The target is a putative zinc ribbon domain-containing protein from Bacillota.

Target sequence: MIKMAEVPMCQSCGLPFNEEHAHFIATEPDGSKSIYCTNCYKDGKFIAPDLSVEEMIEMIVPILGRAIGEEEARKEMTTLLPTLKRWKKA

Starting minibinder: MLELVREILRIMRRILRAMAEARRKGESAAKSPEVRRLLREAVRVAERHGNPEFADAFRKLLESKAPEGEWRFAVIHFSYGFARLEERLEAAQ

Backbone model:
Amino acid sequence: MIKMAEVPMCQSCGLPFNEEHAHFIATEPDGSKSIYCTNCYKDGKFIAPDLSVEEMIEMIVPILGRAIGEEEARKEMTTLLPTLKRWKKA
Amino acid sequence: MLELVREILRIMRRILRAMAEARRKGESAAKSPEVRRLLREAVRVAERHGNPEFADAFRKLLESKAPEGEWRFAVIHFSYGFARLEERLEAAQ
Repeated sequence: MIKMAEVPMCQSCGLPFNEEHAHFIATEPDGSKSIYCTNCYKDGKFIAPDLSVEEMIEMIVPILGRAIGEEEARKEMTTLLPTLKRWKKA
Repeated sequence: MLELVREILRIMRRILRAMAEARRKGESAAKSPEVRRLLREAVRVAERHGNPEFADAFRKLLESKAPEGEWRFAVIHFSYGFARLEERLEAAQ
């Protein structure tokens, strides 16, 4: 069964909410689907609430870089993450 | 390279499903026999295609002592990396 997501990706770490990753969409305390994934968010709170966007990038880059190269991973995450709701400046 | 990445993504879909099942049962994904078997299959696929870098990456996941949450984060983002790589290779066709 295809699960409909509120956003195309986790608004914290950029994980795509496609069919492969639908299992990792977090649940809000009221039972509704979150805009964040289960690795970033639990029980209405970020698991690492004090993390900076730069620290998040540095956590993802070595992982993603094993597949696409660290230079490319850094470029993509530096472009993407600041646009996400968790990191976007008000 | 595209054939390898597609084969890895098929395995990664199975890994992610097995991780979600372990989570529903309250069990460790990192210790799950099915997850570990699929990771070993990914190592073999990478080795068969002559890609020691991908094989090493999957082997490091098998050997990792990271806490469960960090471990799941790494696996999930590694899967995303292969999805991104497939997109780029297909665009270059």

Every structure and every effect on binding described here comes from computation, not from experiment.

Problem: The first trial is H77F. The binder's H77, on helix 4, rests against target C13, I60 and I63. What does a nonpolar ring do in its place?

Solution: It is predicted to be harmless, and the starting design remains the best design so far. F77 keeps those contacts and adds target L15, while the binder's R88 stops packing against target E72. This hydrophobic patch seems to accept either flat ring.

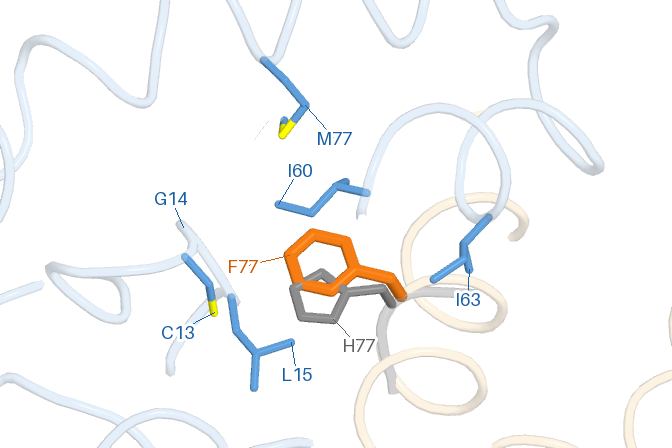
H77F near target C13, L15, I60 and I63, with the old side chain in gray, the new one in orange and target residues in blue. Here and below, any dashes link polar atoms that lie close in one sampled model; the description keeps to bonds found in a majority of the models.

Problem: What if the same histidine, lying against target C13, I60 and I63, becomes proline in H77P?

Solution: Computed binding goes down, and H77 stays. The variant cannot be placed reliably on the target. Proline lacks the backbone NH that a helix uses for hydrogen bonding, so it probably distorts helix 4.

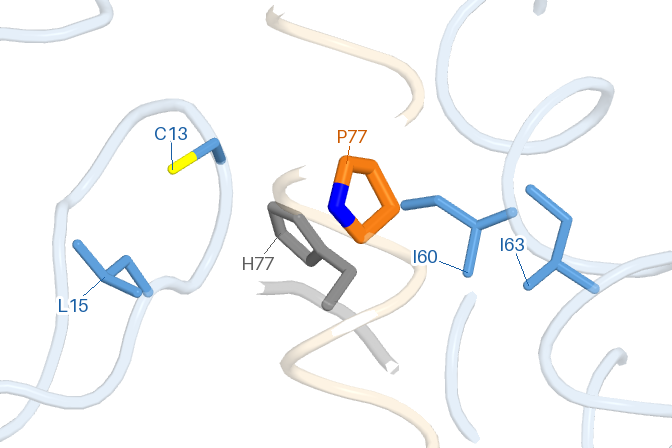
H77P beside target C13, L15, I60 and I63.

Problem: Farther along helix 4, the binder's R88 lies against target E72 and forms a salt bridge with it. How does R88Y fare?

Solution: It ranks lower and is dropped. Its position on the target is uncertain, but a neutral tyrosine cannot form the salt bridge, which likely explains the loss.

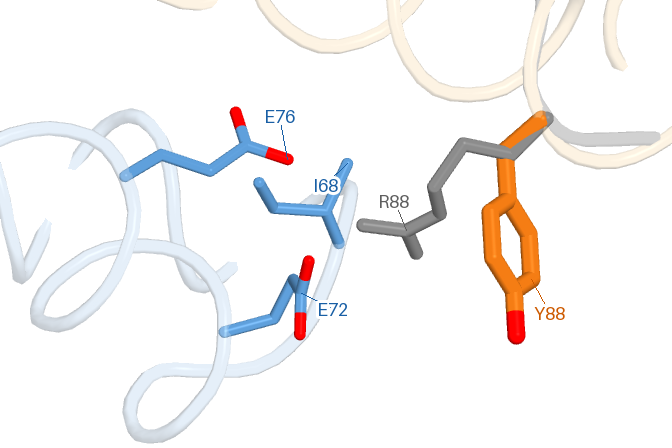
R88Y laid onto the earlier design's pose, near target I68, E72 and E76.

Problem: One turn back, the binder's R84 makes a salt bridge with target E76. What follows from R84H?

Solution: The result is a predicted loss, and the mutation is set aside. No dependable model of the complex emerges. Histidine is shorter and mostly uncharged, so it may give up the salt bridge while offering little in return.

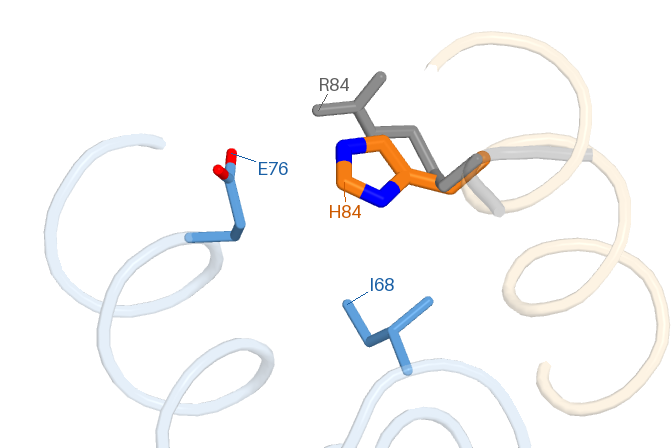
R84H next to target I68 and E76.

Problem: R84L replaces that same partner of target E76 with leucine. Which way does the ranking move?

Solution: The variant ranks higher and becomes the best design so far. L84 gives up the salt bridge and nestles against target L64 and I68. Hydrophobic packing apparently repays the lost charge pair, as the more polar histidine could not.

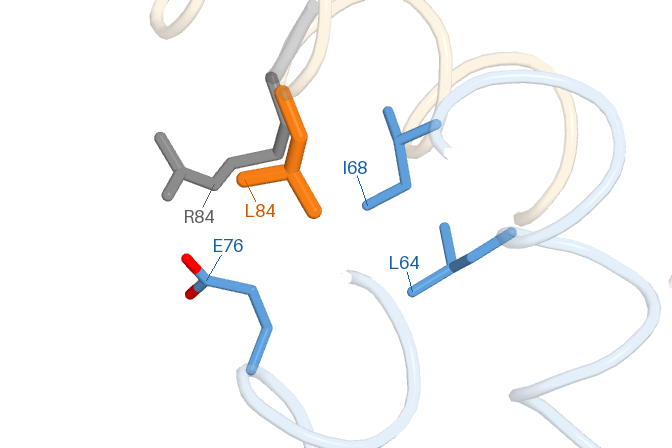
R84L among target L64, I68 and E76.

Problem: The binder's I76, on helix 4, touches target L15 and F24. With L84 now in place, what is the effect of I76W?

Solution: Computed binding goes down sharply, so the mutation is rejected. The binder no longer settles into a clear pose, which suggests that tryptophan is too bulky for the space beside these target residues.

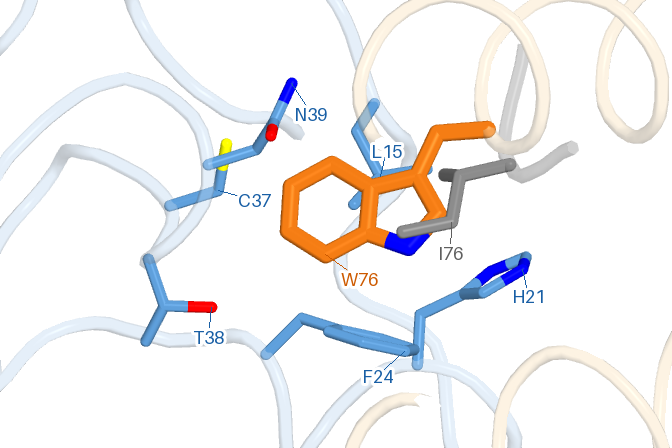
I76W with target L15, H21, F24 and N39.

Problem: The binder's L61, on helix 3, has no consistent contact with the target. Does L61M matter?

Solution: It is predicted to be harmful, and L61 stays. Methionine makes no consistent contact either, so the contacts do not explain the result.

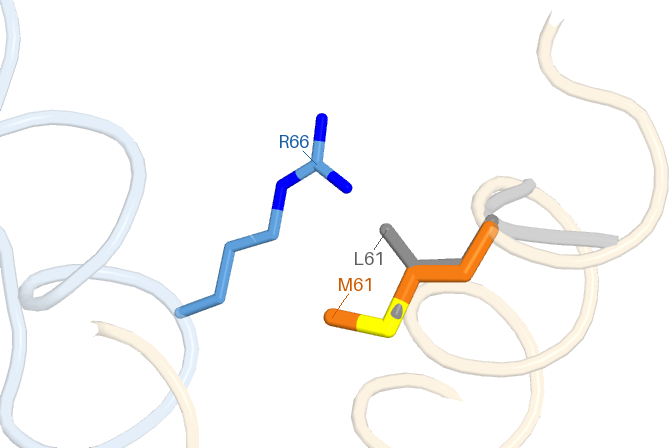
L61M shown with target R66.

Problem: On binder helix 1, R13 packs against target E20 and forms a salt bridge with it. On helix 4, F78 leans on target R66, and S79 grazes target H21. How does R13K/F78I/S79L compare with the best design so far?

Solution: It underperforms badly in silico, and none of the three is kept. The modelled complex is too uncertain to read. A weaker salt bridge, a lost ring or crowding near target H21 could each contribute, but the trial cannot separate them.

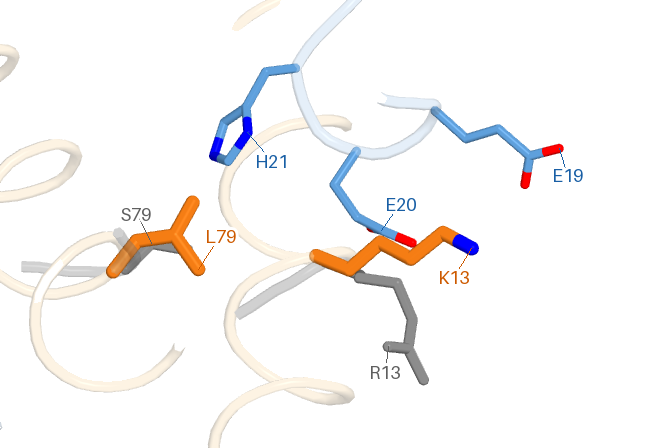
R13K and S79L laid onto the earlier design's pose, near target E19, E20 and H21.

Problem: The binder's M19, on helix 1, has no stable target partner, whereas F78 meets target R66 and Y80, also on helix 4, lies against target P16, L64 and M77. What comes of M19A/F78L/Y80L?

Solution: A large predicted loss follows, and the set is discarded. No trustworthy pose is found. Removing the broad tyrosine ring is a plausible cause, although all three side chains shrink together and none can be singled out.

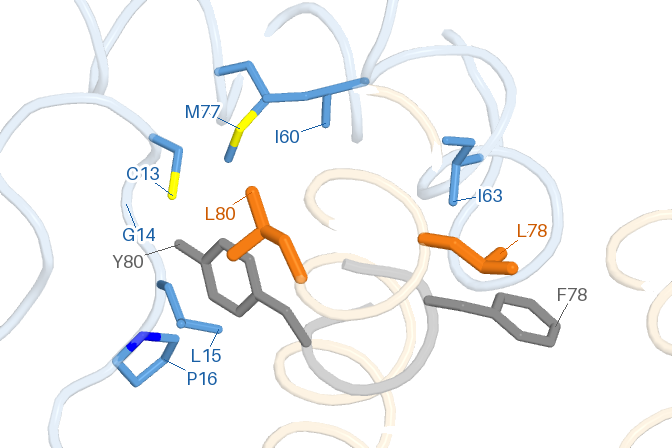
Y80L and F78L near target L15, P16, I63 and M77.

Problem: The binder's R72, on helix 4, hydrogen bonds to target N39. R72K keeps the positive charge but changes the group carrying it. What happens?

Solution: The variant ranks lower, so R72 remains. K72 only brushes target N39. Elsewhere, binder R23 gains a hydrogen bond to the backbone of target H23, and binder D56 a salt bridge with target R66. These apparently do not make up for the reach and hydrogen bonding of arginine.

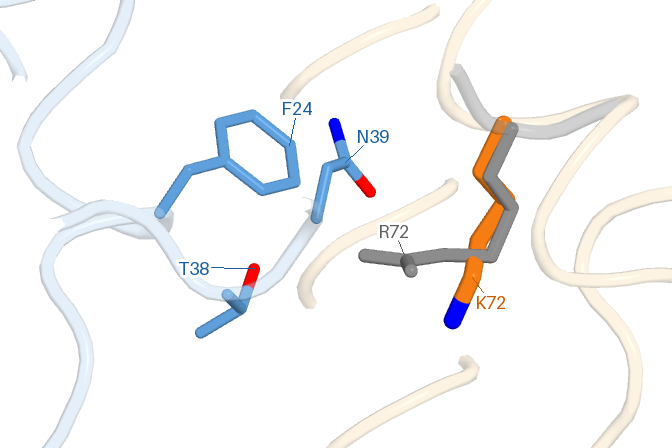
R72K beside target F24, T38 and N39.

Problem: In the best design so far, K60 on helix 3 and A83 on helix 4 lack consistent target contacts, while F78 rests on target R66. How does K60D/F78L/A83N perform?

Solution: It outperforms that design by a wide margin in silico, and all three mutations are carried forward. D60 forms a salt bridge with target R66, L78 still packs against that arginine, and N83 hydrogen bonds to target E20. The binder's Y80 also picks up target L15. Swapping a positive charge for a negative one beside an arginine is an appealing explanation, but the credit belongs to the set.

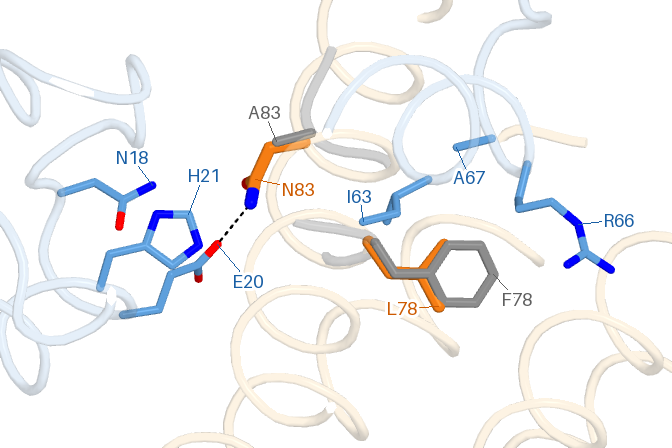
F78L and A83N with target E20, H21, R66 and A67.

Problem: The binder's R88 now forms salt bridges with both E72 and E76 of the target. What does R88V do?

Solution: Computed binding goes down, and the arginine is retained. V88 makes no lasting contact, and binder R23 ends up near the like charge of target K42. As with tyrosine, the likely cost is the loss of a positive charge facing the glutamates.

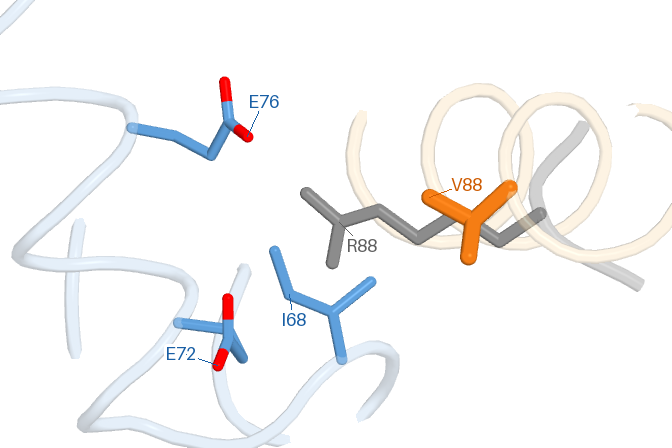
R88V opposite target I68, E72 and E76.

Problem: On helix 1, the binder's M19 still has no regular partner on the target. How does M19L rank?

Solution: It ranks about the same, and the best design so far keeps M19. L19 does touch target F24, but exchanging one medium-sized hydrophobic side chain for another seems to matter little here.

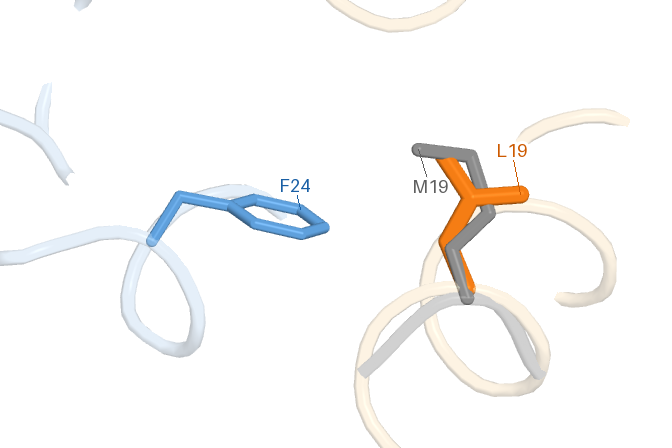
M19L next to target F24.

Problem: I76A trims the binder's isoleucine, which contacts target L15 and F24, to a methyl group. What is the outcome?

Solution: The mutation is predicted to be helpful and joins the best design so far. A76 still reaches both target residues. Binder L16, F73 and S79 gain packing against target H23, C13 and H21, respectively, while binder Y80 loses its packing and backbone hydrogen bond with target G14. A small side chain probably lets the surrounding surfaces settle together, which also fits the large predicted loss with tryptophan.

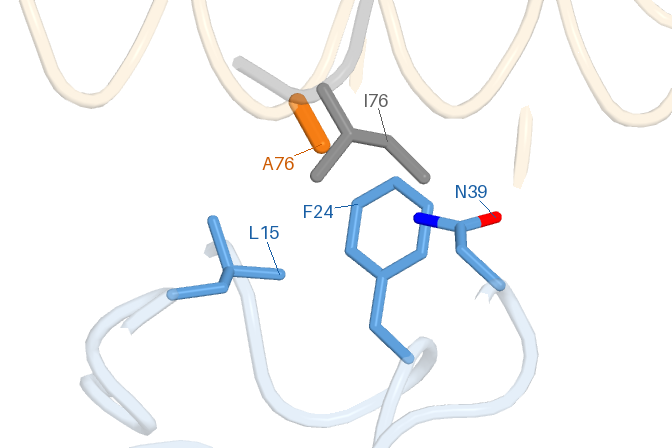
I76A beside target L15, F24 and N39.

Problem: The binder's A57, on helix 3, touches target R66. On helix 4, L85 skims target A67 and I68, and R88 pairs with target E72 and E76. Where does A57Q/L85S/R88G land?

Solution: It ranks far lower and is abandoned. Q57 and S85 keep much the same contacts, but G88 loses the salt bridges. Binder L78 also slips off target R66, and binder Y80 off target L15. The missing charge fits the other trials at position 88, and glycine and serine may loosen the helix, though each mutation's share is unknown.

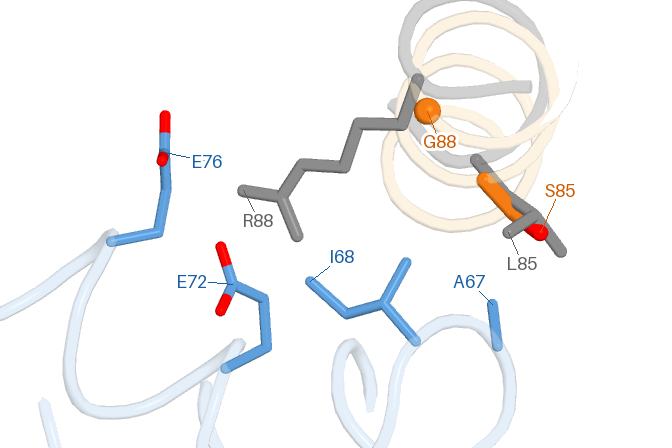
R88G and L85S near target A67, I68, E72 and E76.

Problem: The binder's L78 lies along target R66. What happens when L78W puts a large aromatic side chain there?

Solution: The variant underperforms in silico, so L78 stays. W78 contacts target R66 and A67, but the binder's F82 loses its own contact with that alanine. Tryptophan seems to displace a neighbor instead of adding useful packing.

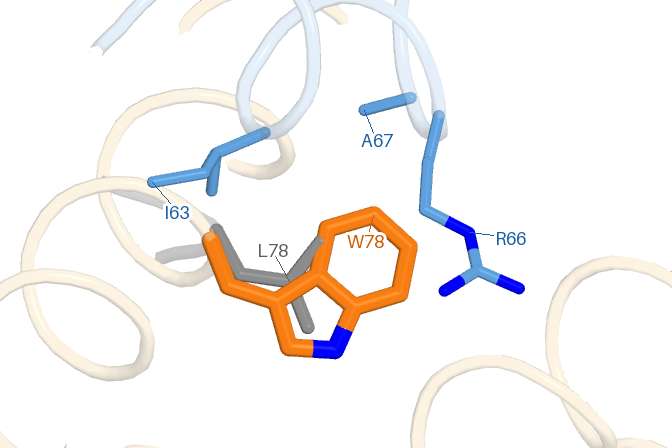
L78W with target I63, R66 and A67.

Problem: The binder's F73, on helix 4, sits among target C13, N39, M56, M59, I60 and I63. What does F73S change?

Solution: It brings a predicted loss and is not adopted. S73 touches only target N39. A small polar side chain presumably leaves this largely hydrophobic pocket unfilled.

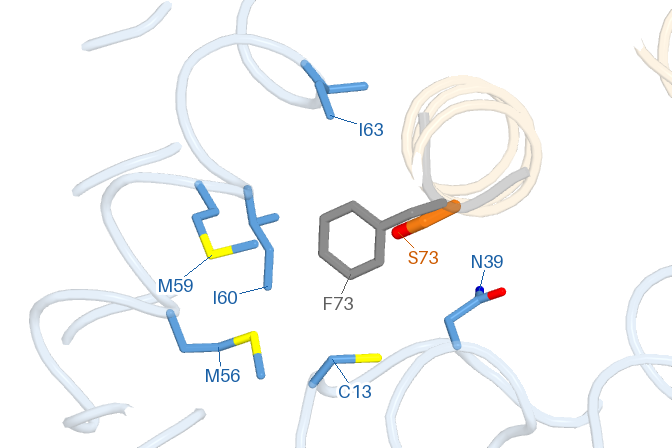
F73S among target C13, N39, M56, M59, I60 and I63.

Problem: The binder's L85 makes glancing contact with target A67 and I68. How does the design respond to L85A?

Solution: Computed binding is essentially unchanged, and L85 is left in place. A85 grazes the same residues, and binder F54 gains contact with target A67. Leucine's extra bulk appears to contribute little here.

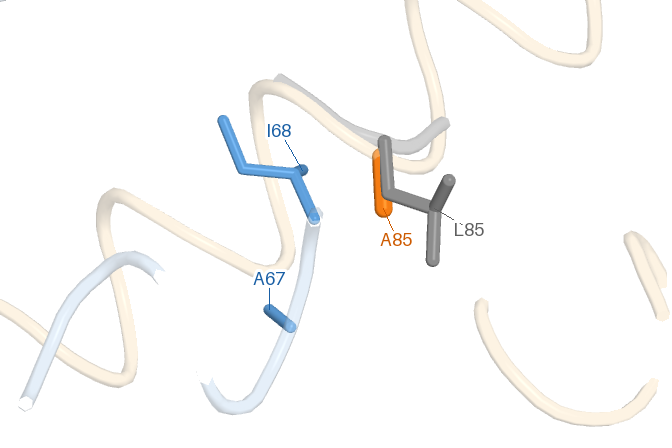
L85A beside target A67 and I68.

Problem: F73L places a leucine where the binder's phenylalanine meets target C13, N39, M56, M59, I60 and I63. How do the two hydrophobic side chains compare?

Solution: Leucine is predicted to be harmful, and F73 is kept. L73 reaches only target C13 and N39. Nearby contacts shift as well: binder E70 picks up target M59, while binder H77 and L78 lose target I63 and R66, respectively. Together with the serine result, this suggests that the pocket needs the ring's size and shape as well as its nonpolar character.

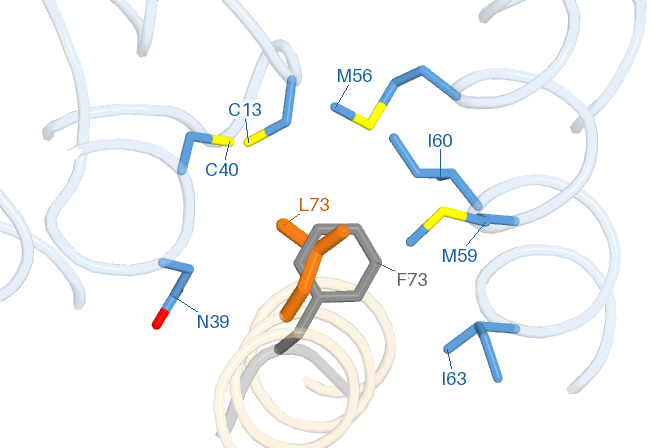
F73L among target C13, N39, M56, M59, I60 and I63.

The best design overall carries K60D/I76A/F78L/A83N/R84L. It ranks far higher than the starting design, and its interface is predicted with confidence.

Final sequence: MLELVREILRIMRRILRAMAEARRKGESAAKSPEVRRLLREAVRVAERHGNPEFADAFRDLLESKAPEGEWRFAVAHLSYGFNLLEERLEAAQ

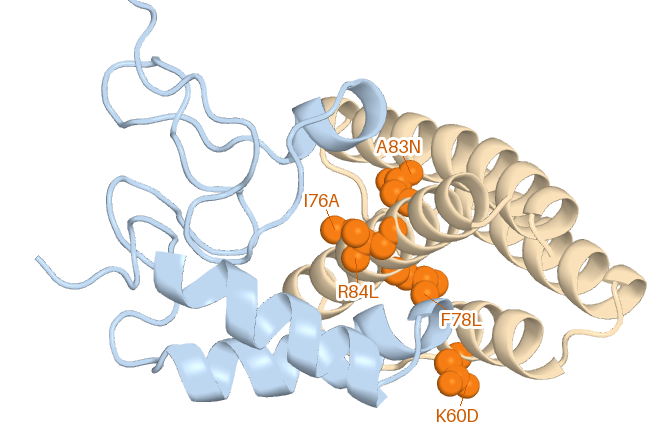
The whole final complex, with the target in pale blue, the binder in pale orange and the side chains that differ from the start as orange spheres.

For this target, the predictions favor a binder whose helix 4 presents a closely fitted, mostly hydrophobic face. Phenylalanine at binder position 73 fills the pocket lined by target M56, M59, I60 and I63. A flat ring at 77, either histidine or phenylalanine, covers target C13 and its neighbors. Position 76 does best with a small alanine against target L15 and F24, and position 84 with leucine against target L64 and I68. Binder Y80 spans target L15, P16, L64 and M77, although no trial tests it alone.

Around that face, the predictions favor complementary polar groups: arginine at binder position 88 for target E72 and E76, and arginine over lysine at 72, near target N39. Binder D60, L78 and N83 are favored as a group. The first two engage target R66, while the hydrogen bond from N83 is not among the final design's contacts. Binder positions 19 and 85 tolerate leucine and alanine, respectively.

The predictions argue against proline at binder position 77, tryptophan at 76 or 78, a smaller side chain at 73, histidine at 84 and an uncharged residue at 88. They also prefer leucine to methionine at 61, even though neither has a consistent partner on the target.